A nanobody against a Pedobacter DUF4369 protein

The target was a DUF4369 domain-containing protein from an unclassified Pedobacter, and the sequence used may represent one domain of it.

Target sequence: MKFLSTIIFLCFATSAFSQTGKMFKGTINNTNKVTLYLQNTDQGTHADRILGVYKYDNQQQYILLNGYLNDKGNIVLVEQASPNFSGVFFGTLKANEIKGKWISADQTKTYPFQLQEIKANASQKELFDKAIVNKANEFSNY

The site combined strand residues, among them K22, F24, L38 to N40, Q43, A47, D48, I50, L69 and L93, with loops at G44 to H46, D71 to K72 and A95 to N96. The binder was a 114-residue nanobody, numbered sequentially along its chain rather than by an antibody scheme.

Starting sequence: QVQLVESGGGLVQAEGSLRLSCLVSGDTSSIISMGWYRQAPGKQREFVARISYLGLPSYADSVRGRFTISKDNSKKTLYLQMGSLQPEDTAVYYCRLGQGREYWGQGTQVTVSS

The two are predicted to dock like this:
């Protein structure tokens, strides 16, 4: 009994916290409210490969995101709508905030965006985790 | 201004274990990533382990399964738990922090005797 409690105490509580996604709220084009949820894959020496989703807060549809975050805080996120893509976020992560520009795939539109990390409860994270899986499955069928 | 101070290095026999600590002080409000690098005499500094703002830890192939990176946000400390140490792990170990620019500690010596 004693050695089991010692083993449990040392090994794994802290590493689990880095595995969950992070949720952000903010705007695109100053007025369109959005919620965005990002997680990385288990790779990268100097950059994180990102998988995520976002939605407009007044709509139900999720938009799949794939991208990268480097050690300097530069982030790129590509919107993936099956079988195409519709736009790209270029931004900078600083002090739990992501700011930058959204650019349409045809480059005819450029909008500012600003997002702030929020604390999400377990049910919100579960909902967005499922949305990532569902959207990724839709994308992979093409 | 950010300062990084490593500790926990020393002399250890092969197959032994050490835990390195990196205490972070100063303004840490915008941390992007934290990691460990090492440099053996006459060699270039090489990647060991990294933990990022968004993500899972990553490891160099040479240490995967033997080393574990972790952090304690309340103590502002990054850790490297090193197990199954071999003479080839002998190096100066550096803590690195990415926060718009990169910061490095002064390093801590790890020596693994055969």
């Amino acid at each position: 009994m004693k050695f089991l409690s010692t083993i449990i105490f040392l090994c794994f509580a802290t590493s689990a916290f880095s595995q969950t996604g992070k949720m952000f709220k903010g705007t695109i084009n100053n007025t369109n409210k959005v919620t965005l949820y990002l997680q990385n894959t288990d790779q990268g020496t100097h950059a994180d490969r990102i998988l995520g989703v976002y939605k407009y807060d007044n709509q139900q549809q999720y938009i799949l995101l794939n991208g990268y975050l480097n050690d300097k805080g530069n982030i790129v996120l590509v919107e993936q709508a099956s079988p195409n893509f519709s736009g790209v976020f270029f931004g900078t992560l600083k002090a739990n905030e992501i700011k930058g520009k959204w650019i349409s795939a045809d480059q005819t539109k450029t909008y500012p965006f600003q997002l702030q990390e929020i604390k999400a409860n377990a049910s919100q994270k579960e909902l967005f985790d499922k949305a990532i899986v569902n959207k990724a499955n839709e994308f992979s069928n093409y | 201004q950010v300062q990084l101070v490593e500790s926990g290095g020393g002399l250890v026999q092969a197959e032994g274990s050490l835990r390195l600590s990196c205490l972070v002080s100063g303004d840490t409000s915008s941390i992007i990533s934290m990691g460990w690098y090492r440099q053996a005499p006459g060699k270039q500094r090489e990647f060991v382990a990294r933990i990022s703002y968004l993500g899972l830890p990553s490891y160099a192939d040479s240490v995967r399964g033997r080393f574990t990176i972790s952090k304690d946000n309340s103590k502002k400390t990054l850790y490297l738990q090193m197990g199954s140490l071999q003479p080839e792990d002998t190096a100066v170990y550096y803590c690195r922090l990415g926060q718009g620019r990169e910061y490095w500690g002064q390093g801590t010596q790890v020596t693994v005797s055969s």

Every structure and binding outcome described here came from computation, not experiment. Each variant was made from, and compared with, the parent sequence, meaning the best design up to that point. The starting nanobody could not be placed reliably on the target.

Binding to the target after I51->V, in CDR2, was tentatively predicted to be unchanged. The valine, a methylene group smaller than isoleucine, made no consistent contact with the target, and the parent sequence was retained.

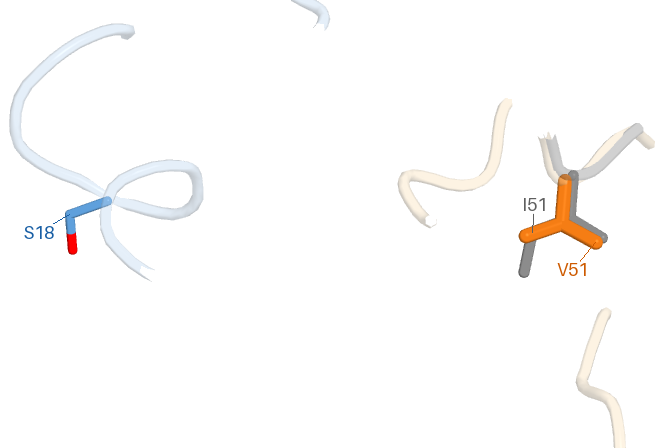
I51->V near target S18, with the old side chain in gray, the new one in orange and the target's residues in blue. Throughout, dashed lines are the polar contacts of just the one model drawn; the text goes by what most predictions agree on, which may be fewer bonds.

With G100->I in CDR3, predicted binding was poorer. Neither variant nor parent had a dependable binding geometry, so no contact could explain the loss. The glycine stayed.

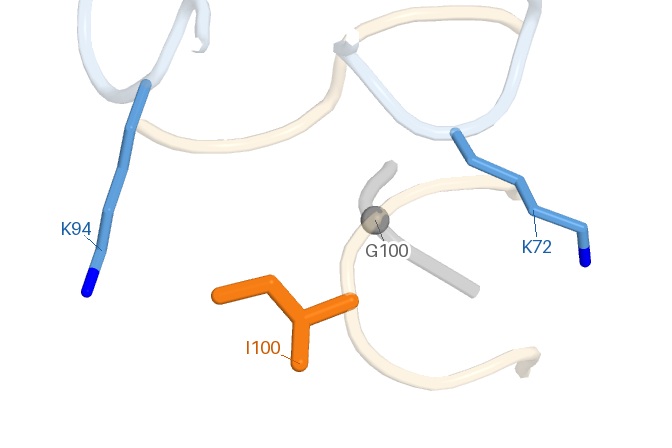
G100->I with target K72 and K94.

The P57->Y change in CDR2 left the predicted affinity about the same. The tyrosine only grazed target Q43, apparently making little use of its large ring, and was not kept.

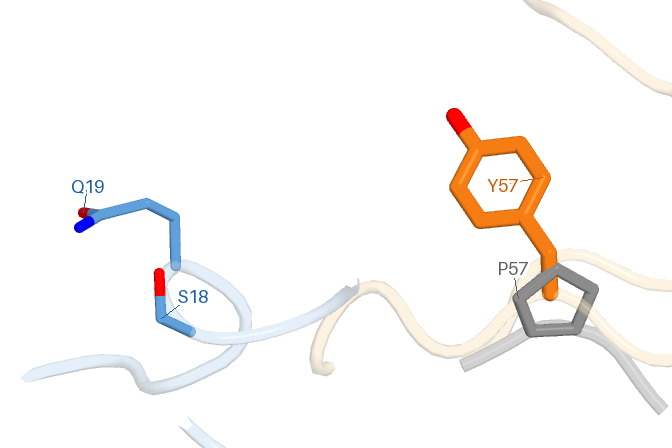
P57->Y with target S18 and Q19.

Predicted binding after G98->A, in CDR3, improved. The nanobody now settled into a defined position, with the new methyl group against target D71. Alanine both adds a little contact surface and restricts a backbone that glycine leaves flexible, and either effect may have helped. This variant became the parent sequence.

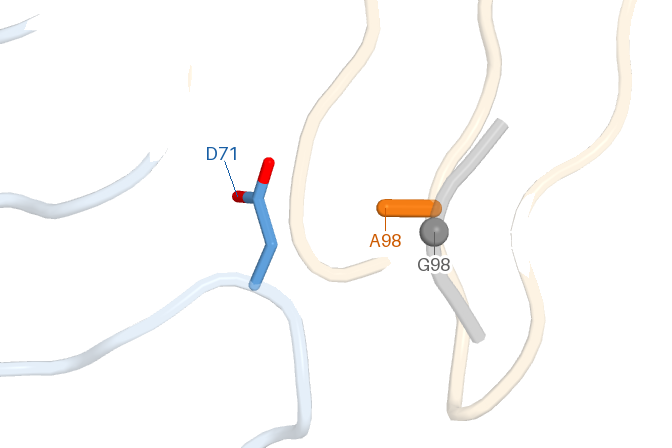
G98->A with target D71.

With L56->G in CDR2, binding was expected to be comparable. The leucine had rested against target T20 and N40, with a backbone hydrogen bond to N40, whereas the glycine made no lasting contact. Those interactions therefore seemed dispensable, but the parent sequence was unchanged.

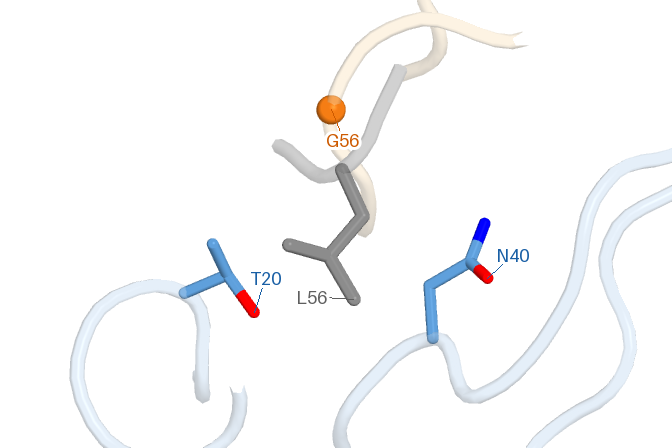
L56->G with target T20 and N40.

Together, S29->T in CDR1 and R50->T in CDR2 greatly decreased the predicted affinity, and the complex lost its defined geometry. Binder S29 had only brushed target A95. Binder R50 had lain against target T45 and A47, hydrogen-bonded to the A47 backbone and formed salt bridges with D48 and D71. Threonine has neither the reach nor the charge for that role, which made R50->T the likelier cause, although this variant alone could not separate the substitutions. Both were discarded.

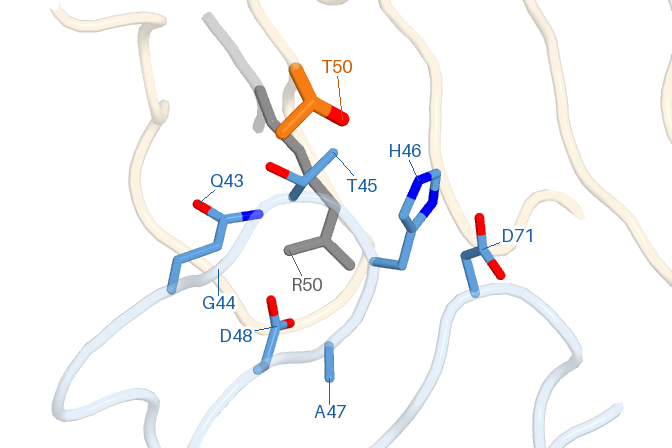
R50->T with target Q43 to D48 and D71.

Predicted binding after G100->L was sharply reduced. The CDR3 glycine had lightly touched target D71 and K72, and with leucine the nanobody could no longer be placed reliably. As with isoleucine, there may have been too little room, or the loop may have needed a backbone shape that glycine adopts more easily. The substitution was dropped.

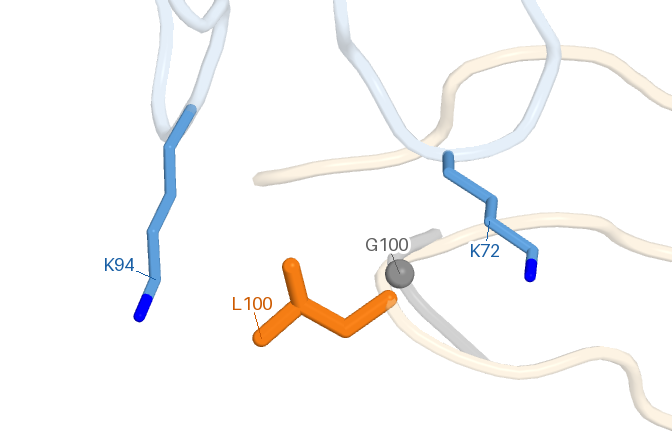
G100->L, with the variant laid onto the earlier design's pose, beside target K72 and K94.

With S33->N in CDR1, predicted binding was weaker. Asparagine preserved the serine's hydrogen bond to target D71, and binder S52 gained one to target N40. However, binder R50 lost its salt bridge to D71 and its packing on target T45, and binder S58 drew away from target Q43. The larger amide probably disturbed the nearby arginine, so that keeping the local hydrogen bond was not enough. Serine was retained.

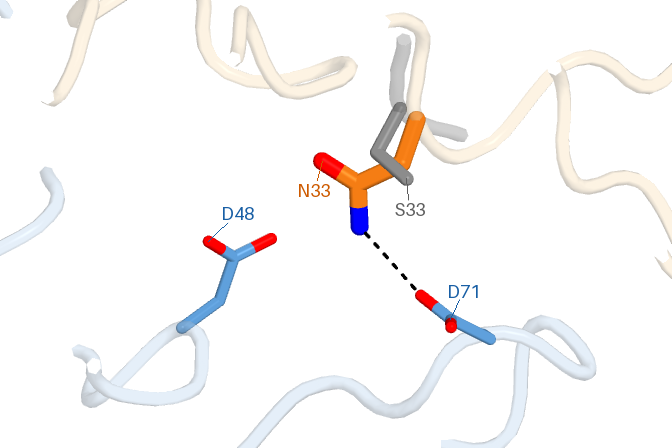
S33->N with target D48 and D71.

The G100->A change decreased the predicted affinity. The glycine's faint contacts with target D71 and K72 disappeared, and alanine made no steady ones of its own. Since even a methyl group was unfavorable, a need for glycine's backbone freedom was a plausible reading of all the substitutions here. G100 remained.

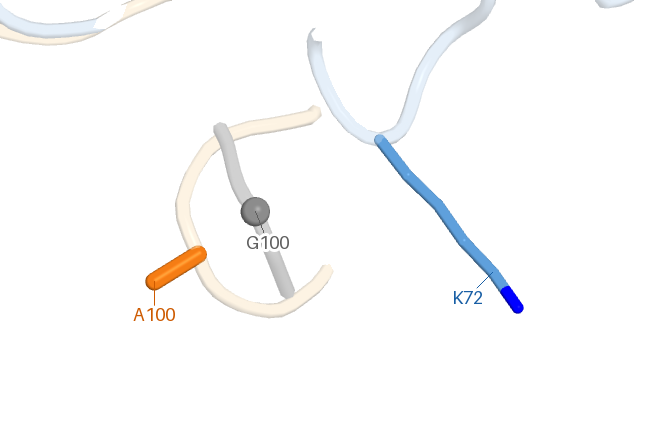
G100->A with target K72.

Binding after S29->T alone was tentatively modelled as unchanged. Threonine skimmed target A95 as serine had, and binder L56 lost contact with target T20 at no evident cost. The substitution was not kept, but it pointed to R50->T as the source of the large loss in the earlier pair.

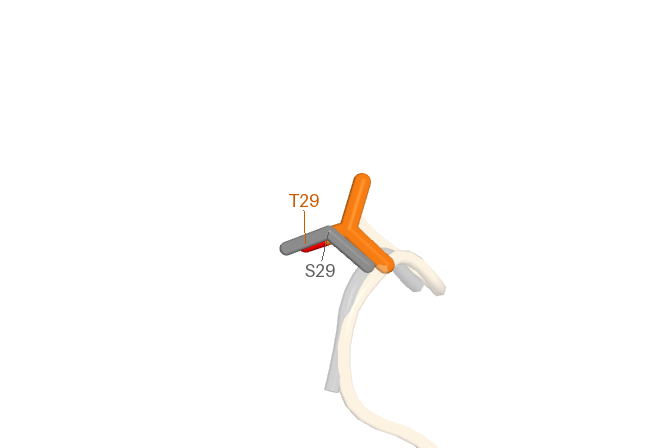
S29->T, with no target residue close enough to be drawn.

With L54->F in CDR2, predicted binding was better. Leucine had packed against target K22, L38, Q39, N40 and I50, and phenylalanine kept these contacts while reaching T20. Its broad ring probably covered more of the patch formed by the aliphatic side chains and the hydrocarbon stem of the lysine. Its neighbors adjusted too: binder Y53 exchanged packing on target N96 for L69, binder S52 moved its hydrogen bond from target D48 to N40, and binder R50 lost its packing on target A47. F54 joined A98 in the parent sequence.

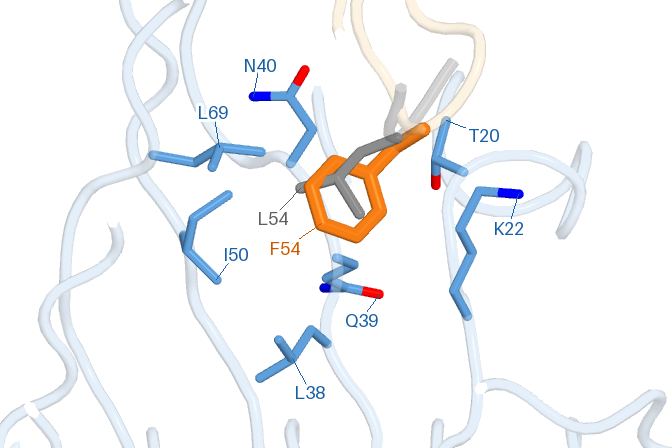
L54->F with target T20, K22, L38, Q39, N40, I50 and L69.

The S58->N change in CDR2 did not appreciably alter the predicted affinity. Asparagine still lay against target Q43 but lacked the serine's hydrogen bond to the backbone of target G44, and binder Y53 slipped off target L69. Neither interaction appeared essential, and the parent sequence stood.

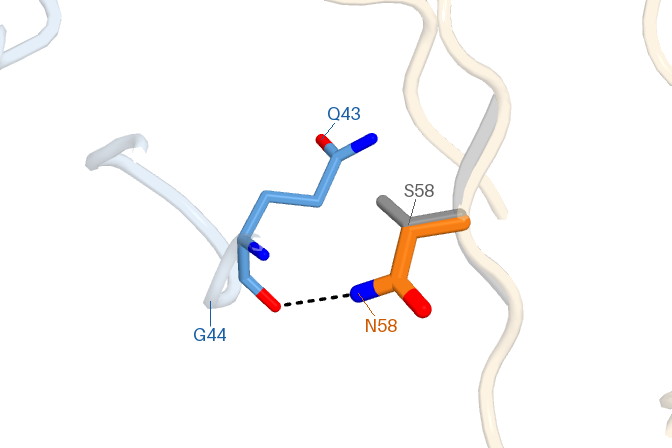
S58->N with target Q43 and G44.

Predicted binding after F54->M was reduced. Methionine touched the same target residues as the original leucine, giving up T20. The neighbors largely reverted as well, with binder S52 returning from target N40 to D48, binder R50 regaining target A47 and binder Y53 leaving target L69. The patch seemed to prefer a rigid aromatic ring to either nonaromatic side chain, and F54 was kept.

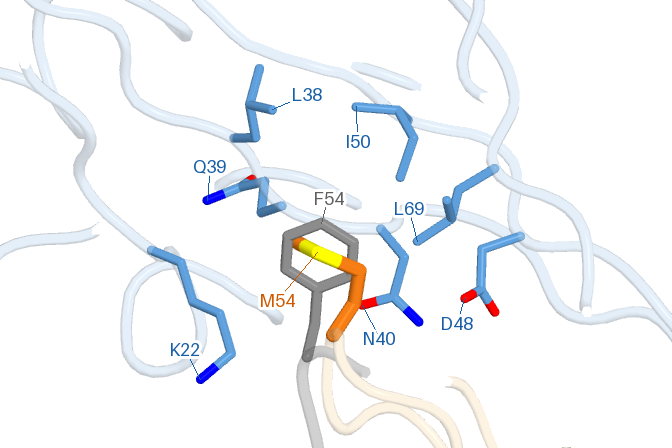
F54->M with target K22, L38, Q39, N40, D48, I50 and L69.

With I32->Y in CDR1 and L56->F in CDR2, binding was expected to be poorer. Tyrosine kept the isoleucine's packing on target D71, G73 and L93, and added contact with K72 and a hydrogen bond to the L93 backbone. Phenylalanine kept the leucine's contacts with target N40 and Q43, reached Q19 and bonded to Q43 through its backbone. Binder S58 also gained a hydrogen bond to Q43. These gains did not explain the decline, and neither substitution could be singled out. Both were rejected.

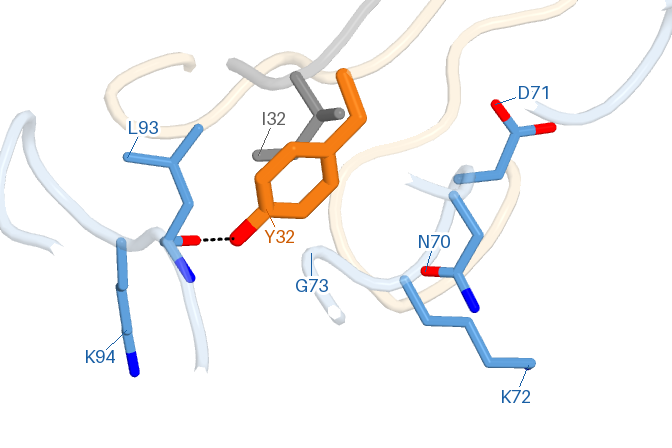
I32->Y with target N70 to G73, L93 and K94.

The S30->E change in CDR1 decreased the predicted affinity. Serine had hydrogen-bonded to the backbone of target A95, while glutamate lay against target K94 and A95 without that bond or a salt bridge to the lysine. A short hydroxyl side chain apparently suited this backbone better than a long, charged one, and S30 stayed.

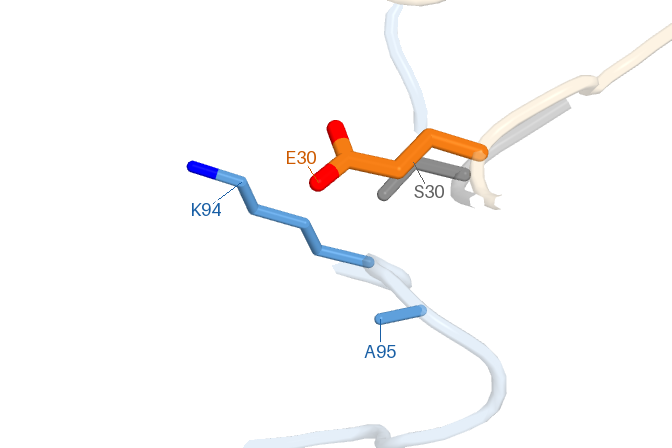
S30->E with target K94 and A95.

Predicted binding after L56->G and S58->K, both in CDR2, improved. Glycine gave up the leucine's packing on target N40 and barely reached Q43, while lysine lay against Q43 without the serine's bond to the target G44 backbone. Elsewhere, binder R50 gained a hydrogen bond to target Q43, binder S30 met target K94 and binder I32 met target L69. Binder S52 lost its bond to target N40, Y53 its contact with target L69, and F54 its contact with target Q39. The benefit may have come from this resettling of the interface. L56->G had been neutral in an earlier parent, but S58->K was never tested alone, so the credit belonged to the pair. Both entered the parent sequence.

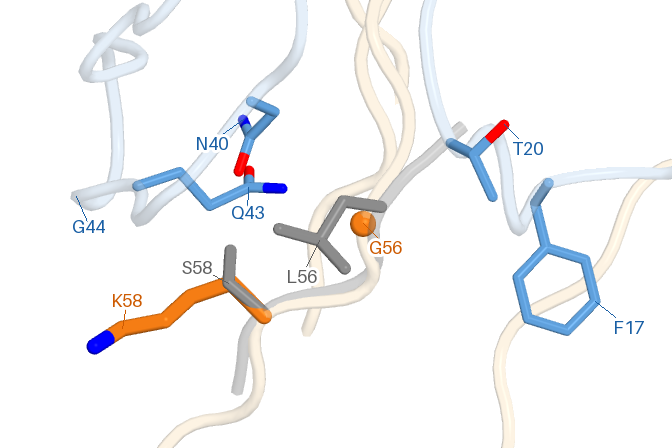
L56->G and S58->K with target F17, T20, N40, Q43 and G44.

With S33->R, predicted binding was poorer. In place of the serine's hydrogen bond to target D71, arginine formed salt bridges with target D48 and D71, packed on A47 and bonded to the backbone of G44, T45 and A47. Binder R50 gained a bond to the G44 backbone, and the backbone of binder G56 gained one to target Q43. However, binder R50 and the framework residue F47 both lost contact with target T45, and framework Y37 lost its hydrogen bond to target H46. The new arginine probably crowded a region that R50 already served, echoing the disturbance seen with asparagine. Serine was again retained.

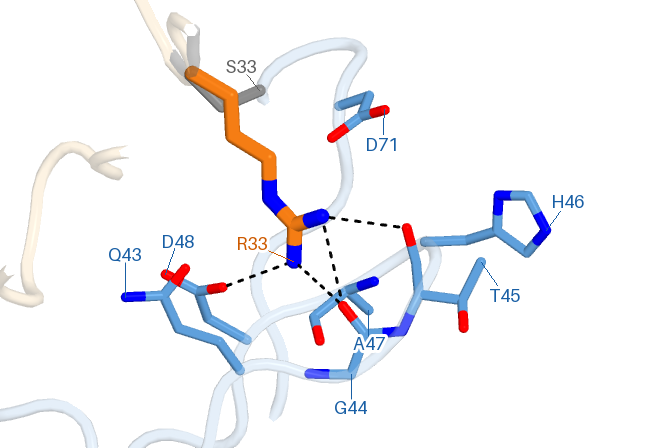
S33->R with target Q43 to D48 and D71.

The best design overall carried L54->F, L56->G, S58->K and G98->A. Its predicted binding was far better than that of the starting nanobody, although its modelled interface was only moderately certain.

Final sequence: QVQLVESGGGLVQAEGSLRLSCLVSGDTSSIISMGWYRQAPGKQREFVARISYFGGPKYADSVRGRFTISKDNSKKTLYLQMGSLQPEDTAVYYCRLAQGREYWGQGTQVTVSS

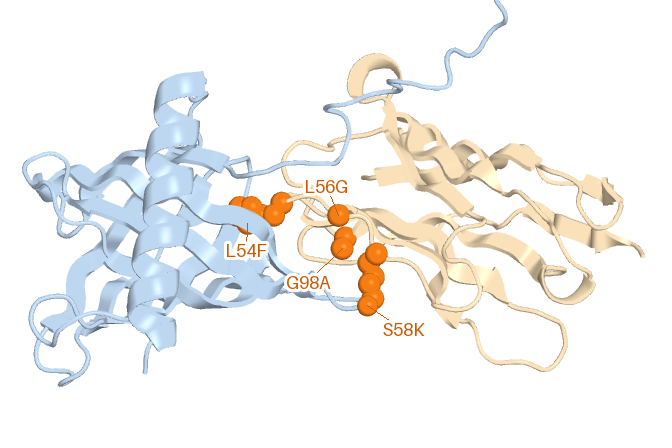
The whole final complex, with the target in pale blue, the binder in pale orange and the side chains that differ from the start as orange spheres.

The predictions favored a binder organized around the target's acidic D48 and D71. A long, positive side chain at binder position 50 bridged both, supported by a salt bridge from binder R96 to D71, small hydroxyl side chains at binder 33 and 52, and alanine at binder 98. Framework Y37 and F47 held target H46 and T45, respectively.

On the nonpolar side, the models favored an aromatic ring at binder 54, which finally lay against target K22, F24, L38, N40, I50 and L69. Binder Y53 packed on target K22, L93 and N96 and hydrogen-bonded to N96 and E117, while binder I32 covered target L69 and L93. Serine suited binder 30, facing the target A95 backbone, and binder G56 with K58 was favored as a pair near target Q43, which also bonded to the backbone of binder G55.

The predictions argued against removing the binder's R50, enlarging S33, placing glutamate at 30, replacing G100 or introducing Y32 and F56 together. Added contacts did not by themselves improve predicted binding, least of all when they displaced ones already in place.